A surface with exposed hydrophobic side chains among charged and polar ones poses a double problem: a binder must cover the oily parts without leaving their neighbours stripped of water and short of partners. The target here, an Hpt domain-containing protein from Butyrivibrio, offers such a site.

Target sequence: MNEEFKNDLINWGVNWEEVKERLVGNEDLVEKFMLKFLKDPSMEQLQSGLESSNAEEAFQGAHALKGVASNLAMEGNGFLADVKEITEILRPGTMDGAMEVYDRIRPKYDELISILKKYAE

Starting minibinder: SEVEEVVRGLSEEEKEERRRRLRRELEYLERRIAEEGGESEGAALQRLGTEAAIAFLDEPEKKEKFREALKEKFPDLQDRVDWFFAVLKEFFQ

Backbone model:
């Protein structure tokens, strides 16, 4: 495991002891699964659904993003909480209030992606 | 299944290395549970899943039995059970 990468993820707000436990103490697997997140389509699906006023598409993206972020303990100084919040806003098929939450999610997501890109080959 | 094929492809030395690693992690988890004074549902899933993974190295044909037993025991965590077995596939490779 690259220690600078680990420190950048911890500073962003990954719960390191939790994700390490879930990956059976294998920090090389933590690194592998974190880098795989670069290819996760969930945020793109959420954004696309919101831009097209398709609450069902946006919900599917939010729900999938919640799942992967939860598994990887991506707490993110409020990132995971905001993803959970937008998932619940979208669940009944409405978009009211979703954009305000999305605007909080996006900068935190972009920062995480920037970290992942820095250490991706 | 893919996990069964990966395990069957491991040498006995590779299986023993994975077994030692899993036992070490189980010991650390059990110490944390004792220090915290109790076992959350997520910690219980992780503990029982790790125990099943150790047994799976010797009995790879029982993977689906272990998966279904965990899903039955933790009905609110079924997606997390499935994710754990995906993690095991990568761990055994």
């Amino acid at each position: 495991m690259n220690e600078e990468f680990k420190n950048d993820l911890i500073n962003w707000g990954v719960n390191w002891e939790e994700v390490k436990e879930r990956l059976v103490g294998n920090e090389d697997l933590v690194e592998k699964f974190m880098l795989k997140f670069l290819k996760d389509p969930s945020m793109e699906q959420l954004q696309s659904g919101l831009e097209s006023s398709n609450a069902e598409e946006a919900f599917q993206g939010a729900h999938a993003l919640k799942g992967v972020a939860s598994n990887l303990a991506m707490e993110g100084n409020g990132f995971l909480a905001d993803v959970k919040e937008i998932t619940e806003i979208l669940r009944p098929g409405t978009m009211d209030g979703a954009m305000e939450v999305y605007d909080r999610i996006r900068p935190k997501y972009d920062e995480l992606i920037s970290i992942l890109k820095k250490y991706a080959e | 299944s893919e996990v069964e094929e990966v395990v069957r492809g491991l040498s006995e030395e590779e299986k023993e290395e994975r077994r030692r690693r899993l036992r070490r992690e189980l010991e650390y988890l059990e110490r944390r549970i004792a220090e915290e004074g109790g076992e959350s549902e997520g910690a219980a899933l992780q503990r029982l899943g790790t125990e099943a993974a150790i047994a799976f190295l010797d009995e790879p044909e029982k993977k689906e039995k272990f998966r279904e037993a965990l899903k039955e025991k933790f009905p609110d965590l079924q997606d997390r059970v499935d994710w754990f077995f995906a993690v095991l596939k990568e761990f055994f490779q």

All structures and effects on binding are computed predictions, plausible but unmeasured. Each round makes one or more replacements in the baseline, the best design so far.

Problem: Would you expect Q46Y+W83H to help this binder engage the target?

Solution: No, it should greatly hinder engagement. Binder Gln46 hydrogen-bonds to the backbone of target Glu21, while binder Trp83 lies against target Arg22, Leu23, Phe33, Asn71 and Leu72. The variant has no reliable placement, and neither replacement can be blamed alone.

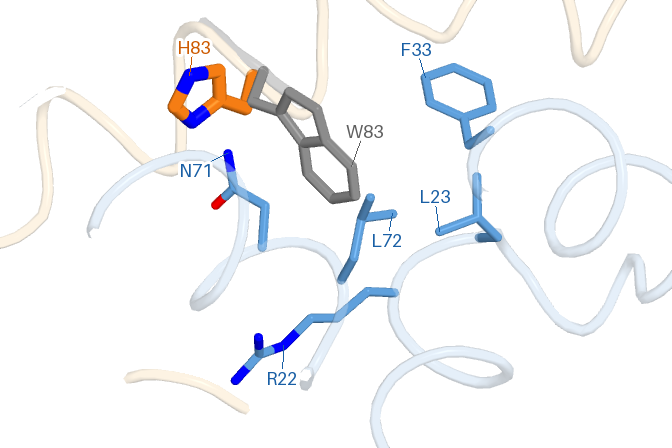
W83H overlaid on the earlier pose, with the old side chain gray, the new one orange, and target Arg22, Leu23, Phe33, Asn71 and Leu72 blue. In every panel, a dashed line is a polar contact in that particular model; some don't hold up in repeat predictions, and the text doesn't count them.

Problem: Does the R80I variant outperform the baseline at binding?

Solution: No, it is predicted to underperform badly. Arg80, in binder helix 5, rests against target Arg22 despite their like charges. Isoleucine removes that repulsion yet leaves the binding geometry uncertain, so arginine's reach or polarity may matter more.

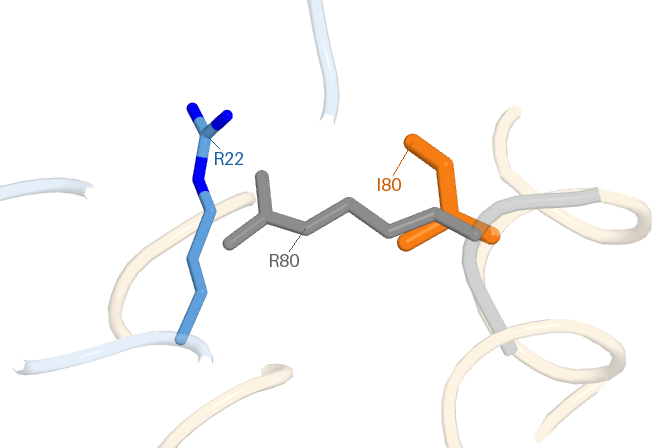
R80I overlaid on the earlier pose, beside target Arg22.

Problem: Is the L88Q variant worse at binding than the baseline?

Solution: Yes, far worse in the prediction. Leu88, in binder helix 5, only grazes target Val24, which hardly explains why the glutamine variant cannot be placed reliably.

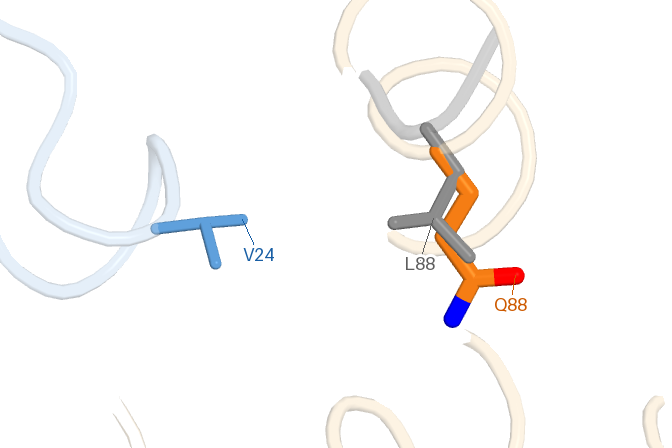
L88Q overlaid on the earlier pose, beside target Val24.

Problem: Would you expect V87A to help engagement?

Solution: No, it should hinder it severely. Val87, in binder helix 5, nestles against target Leu23 and Phe33. Alanine gives no dependable pose, probably being too small to cover them.

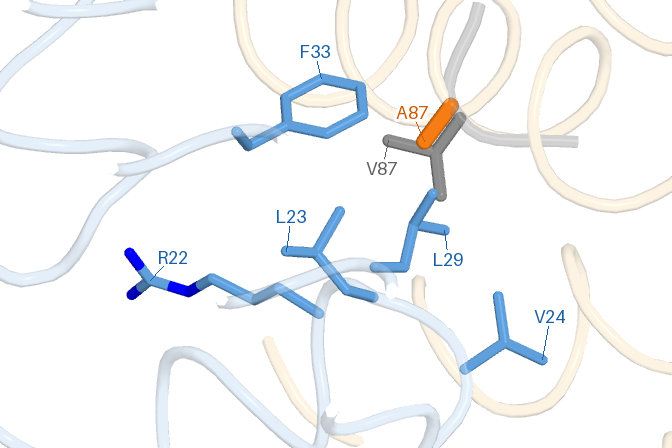
V87A with target Leu23, Phe33 and their neighbours.

Problem: Does V87K+E90D outperform the baseline?

Solution: No, its predicted binding is far poorer. Near binder Val87, Glu90 forms a salt bridge with target Lys32 and touches target Phe33. The variant's placement is uncertain; a charge facing hydrophobic residues, a shorter acid or both could be responsible.

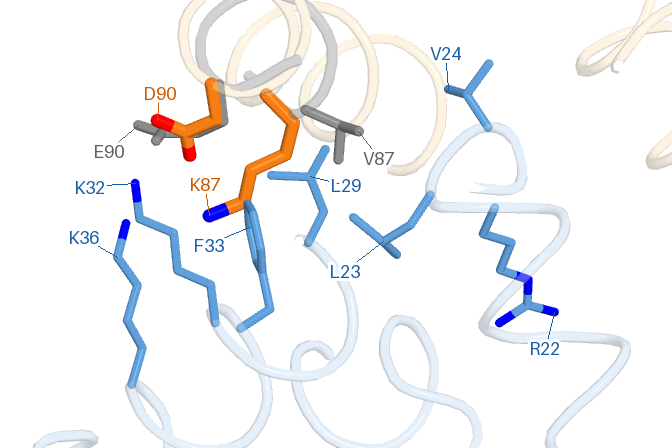
V87K+E90D overlaid on the earlier pose, near target Leu23, Lys32 and Phe33.

Problem: Is Q46R worse at binding than the baseline?

Solution: Yes, it is computed to be much worse. In binder helix 3, arginine trades glutamine's bond to the target Glu21 backbone for salt bridges with target Glu18 and Glu21, and binder Tyr28 gains a hydrogen bond to Glu21. The new charge also presses against target Arg22, which may outweigh those gains.

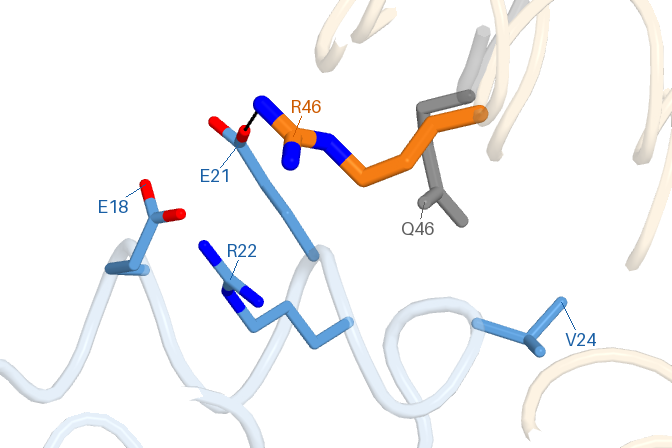
Q46R with target Glu18, Glu21, Arg22 and Val24.

Problem: Would you expect R32L to help the binder engage?

Solution: No, it should be a major hindrance. Arg32, in binder helix 2, forms a salt bridge with target Glu21. Leucine cannot pair with that charge, perhaps explaining why no convincing pose emerges.

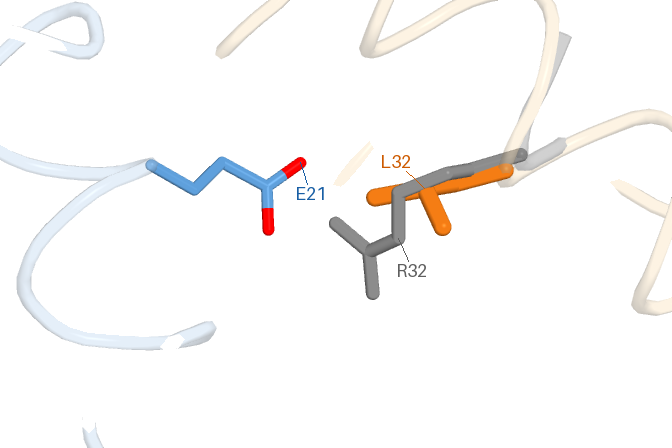
R32L overlaid on the earlier pose, beside target Glu21.

Problem: Does V87T outperform the baseline at binding?

Solution: No, it is predicted to fall far behind, with no settled placement. Threonine resembles valine in shape but swaps a methyl for a hydroxyl, probably a poor partner for target Leu23 and Phe33.

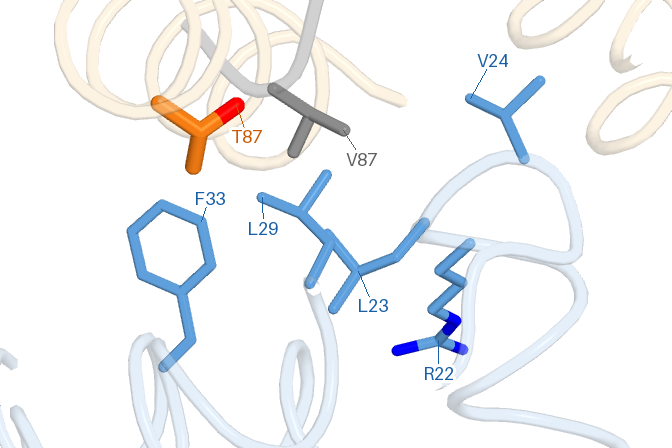
V87T with target Leu23, Phe33 and their neighbours.

Problem: Is W83F worse at binding than the baseline?

Solution: No, it is predicted to be better, and becomes the baseline. In binder helix 5, phenylalanine keeps tryptophan's contacts with target Leu23, Phe33, Asn71 and Leu72 but gives up Arg22. The smaller, wholly nonpolar ring may fit this patch more comfortably.

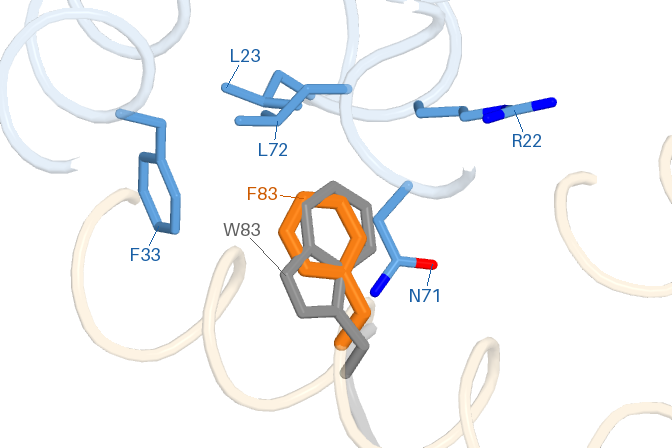
W83F with target Arg22, Leu23, Phe33, Asn71 and Leu72.

Problem: Would you expect E25H to help engagement?

Solution: Yes, it should help, and it is kept. In binder helix 2, histidine retains glutamate's contact with target Val24, while also touching target Glu21 and hydrogen-bonding to its backbone, a bond binder Gln46 loses. Binder Arg80 gains hydrogen bonds to target Ser70 and Asn71. These changes, or removing an acid near Glu21, may explain the gain.

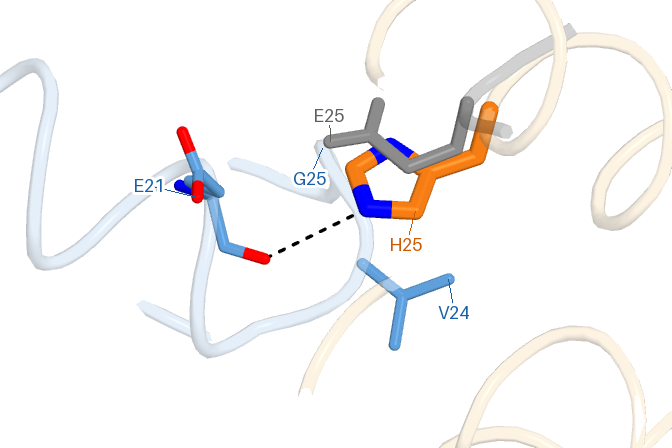
E25H with target Glu21, Val24 and Gly25.

Problem: Does R80N outperform the baseline?

Solution: No, modelled binding is far weaker. Asparagine keeps arginine's hydrogen bond to target Asn71 but loses the bond to Ser70 and the contact with Arg22. It seems too short to span them.

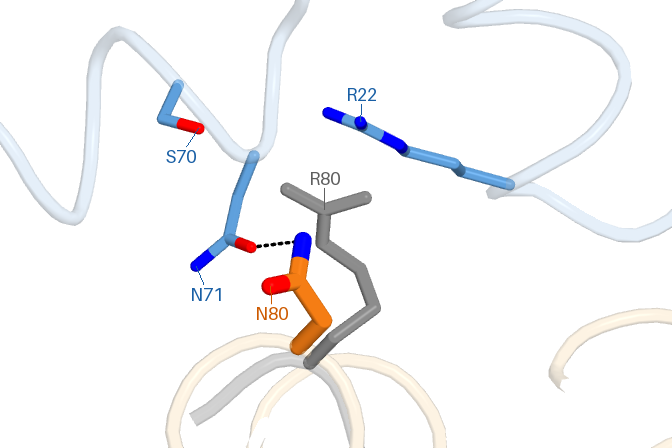
R80N with target Arg22, Ser70 and Asn71.

Problem: Is R32L worse at binding than the present baseline?

Solution: Yes, it is predicted to be worse. Binder Arg32 here forms salt bridges with target Glu18 and Glu21, whereas leucine merely brushes Glu21. Charge pairing again appears to matter.

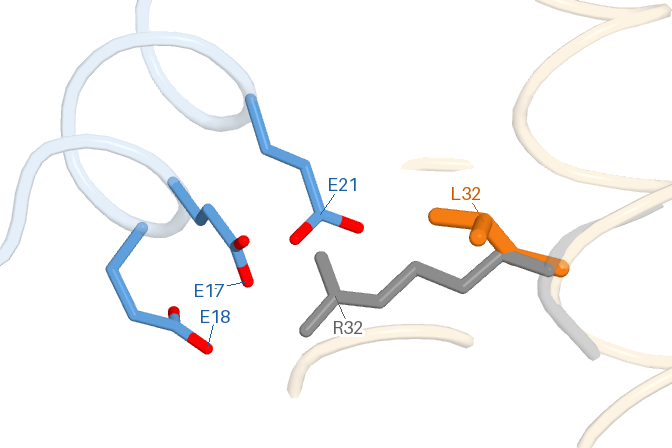
R32L with target Glu17, Glu18 and Glu21.

Problem: Would you expect F56I to help this binder engage?

Solution: Yes, it should help, and it carries forward. Neither side chain, in binder helix 3, touches the target consistently, so the contacts leave the gain unexplained.

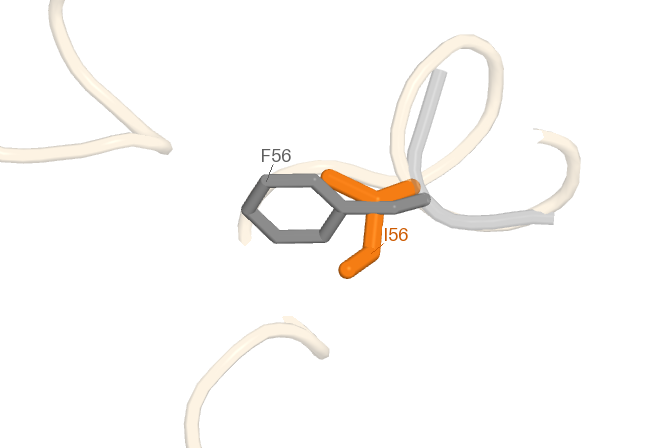
F56I, with no target residue close enough to draw.

Problem: Does F66L outperform the baseline at binding?

Solution: No, they are predicted to perform alike, so binder Phe66 stays. Neither residue at this helix 4 position makes lasting contact with the target.

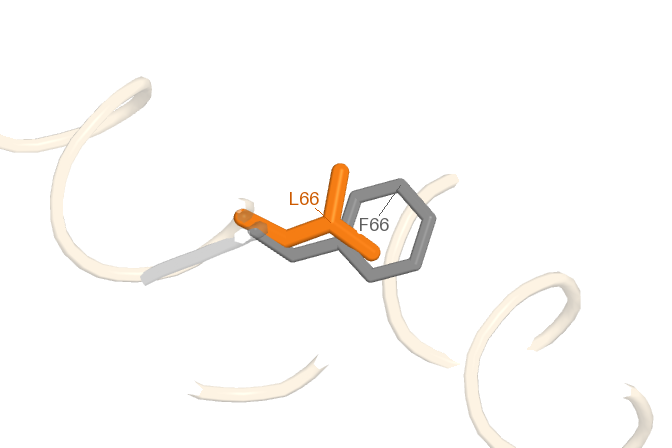
F66L, with no target residue close enough to draw.

Problem: Is R32K+K63A worse at binding than the baseline?

Solution: No, it is computed to be better, and both replacements are kept. Binder Lys32 preserves arginine's salt bridge with target Glu21, while position 63, in binder helix 4, has no persistent target contact before or after. Binder Phe91 loses contact with target Val24. None of this explains the gain, and neither replacement can take sole credit.

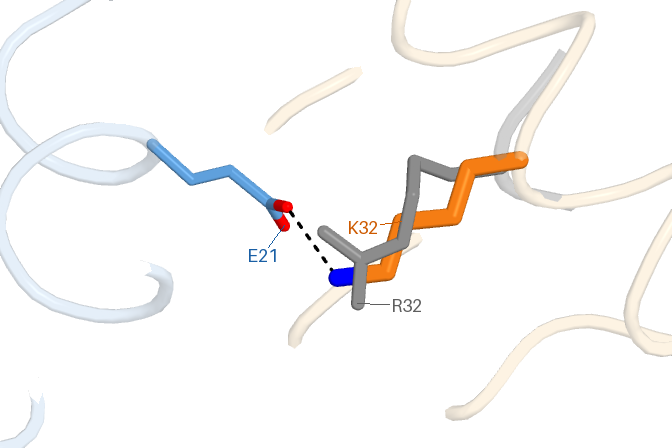
R32K with target Glu21.

Problem: Would you expect V87Y to help engagement?

Solution: No, it should hinder it greatly. Tyrosine hydrogen-bonds to the backbone of target Leu23 and touches Leu23, Val24 and Leu29, but loses valine's contact with Phe33. Although other contacts appear, binder Phe91 also parts from target Leu29. The bulky ring probably disturbs the fit.

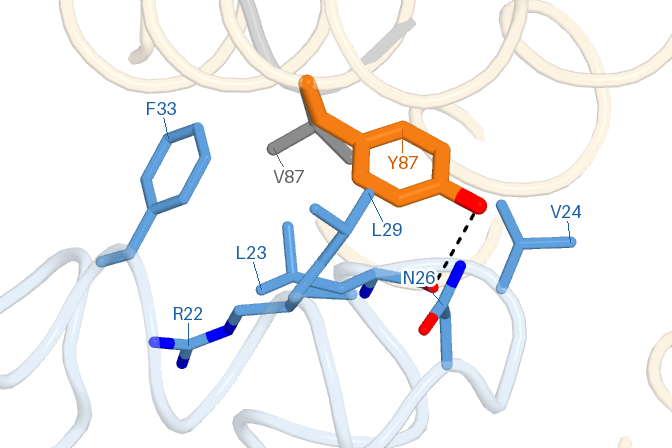
V87Y with target Leu23, Val24, Leu29, Phe33 and their neighbours.

Problem: Does Y28E outperform the baseline?

Solution: No, predicted binding is about equal, so Tyr28 stays in binder helix 2. Glutamate gives up tyrosine's contact with target Glu21, while binder Phe91 regains target Val24. The tyrosine contact seems dispensable or offset.

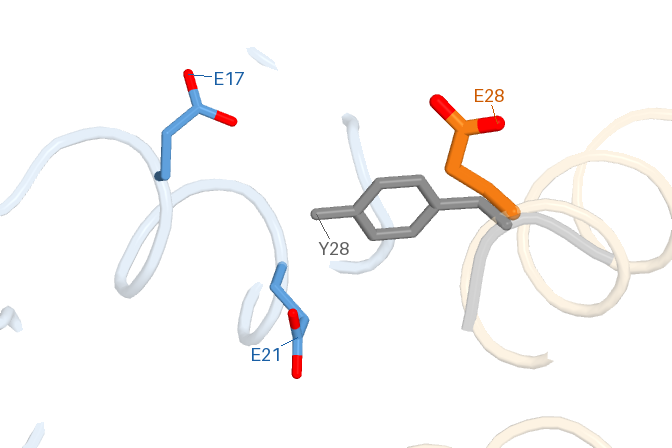
Y28E with target Glu17 and Glu21.

Problem: Is R80M worse at binding than the baseline?

Solution: Yes, it is expected to be worse. Methionine still lies against target Arg22, without the repulsion, but lacks arginine's hydrogen bonds to target Ser70 and Asn71. A new salt bridge between binder Glu90 and target Lys36 apparently does not compensate.

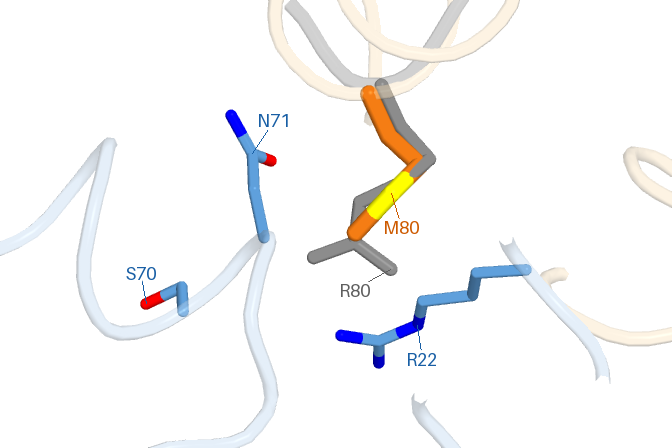
R80M with target Arg22, Ser70 and Asn71.

The best design overall carries E25H+R32K+F56I+K63A+W83F. It is predicted to bind far better than the start, with a confidently modelled interface.

Final sequence: SEVEEVVRGLSEEEKEERRRRLRRHLEYLERKIAEEGGESEGAALQRLGTEAAIAILDEPEKAEKFREALKEKFPDLQDRVDFFFAVLKEFFQ

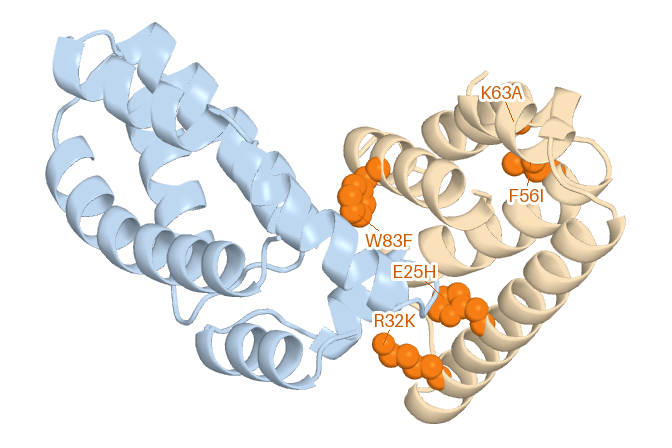
The final complex, with the target pale blue, the binder pale orange and side chains that differ from the start as orange spheres.

The predictions favor a binder whose helix 5 fits closely over target Leu23 and Phe33. At binder position 83, phenylalanine is preferred to tryptophan. At 87, valine beats smaller alanine, polar threonine and bulky tyrosine. Binder position 80 favors arginine, probably because it is long enough to lie against target Arg22 and polar enough to bond with Ser70 and Asn71. Alongside, binder Glu90 pairs with target Lys32 and binder Phe91 covers target Leu29, although no round tests either alone.

Around target Glu21, the predictions favor histidine at binder position 25 and a positive charge at binder position 32. They also prefer isoleucine at binder position 56, for reasons the contacts do not reveal. They argue against giving the binder leucine at 32, arginine at 46 or glutamine at 88, and against assuming that an extra salt bridge or hydrogen bond repays the loss of an existing fit.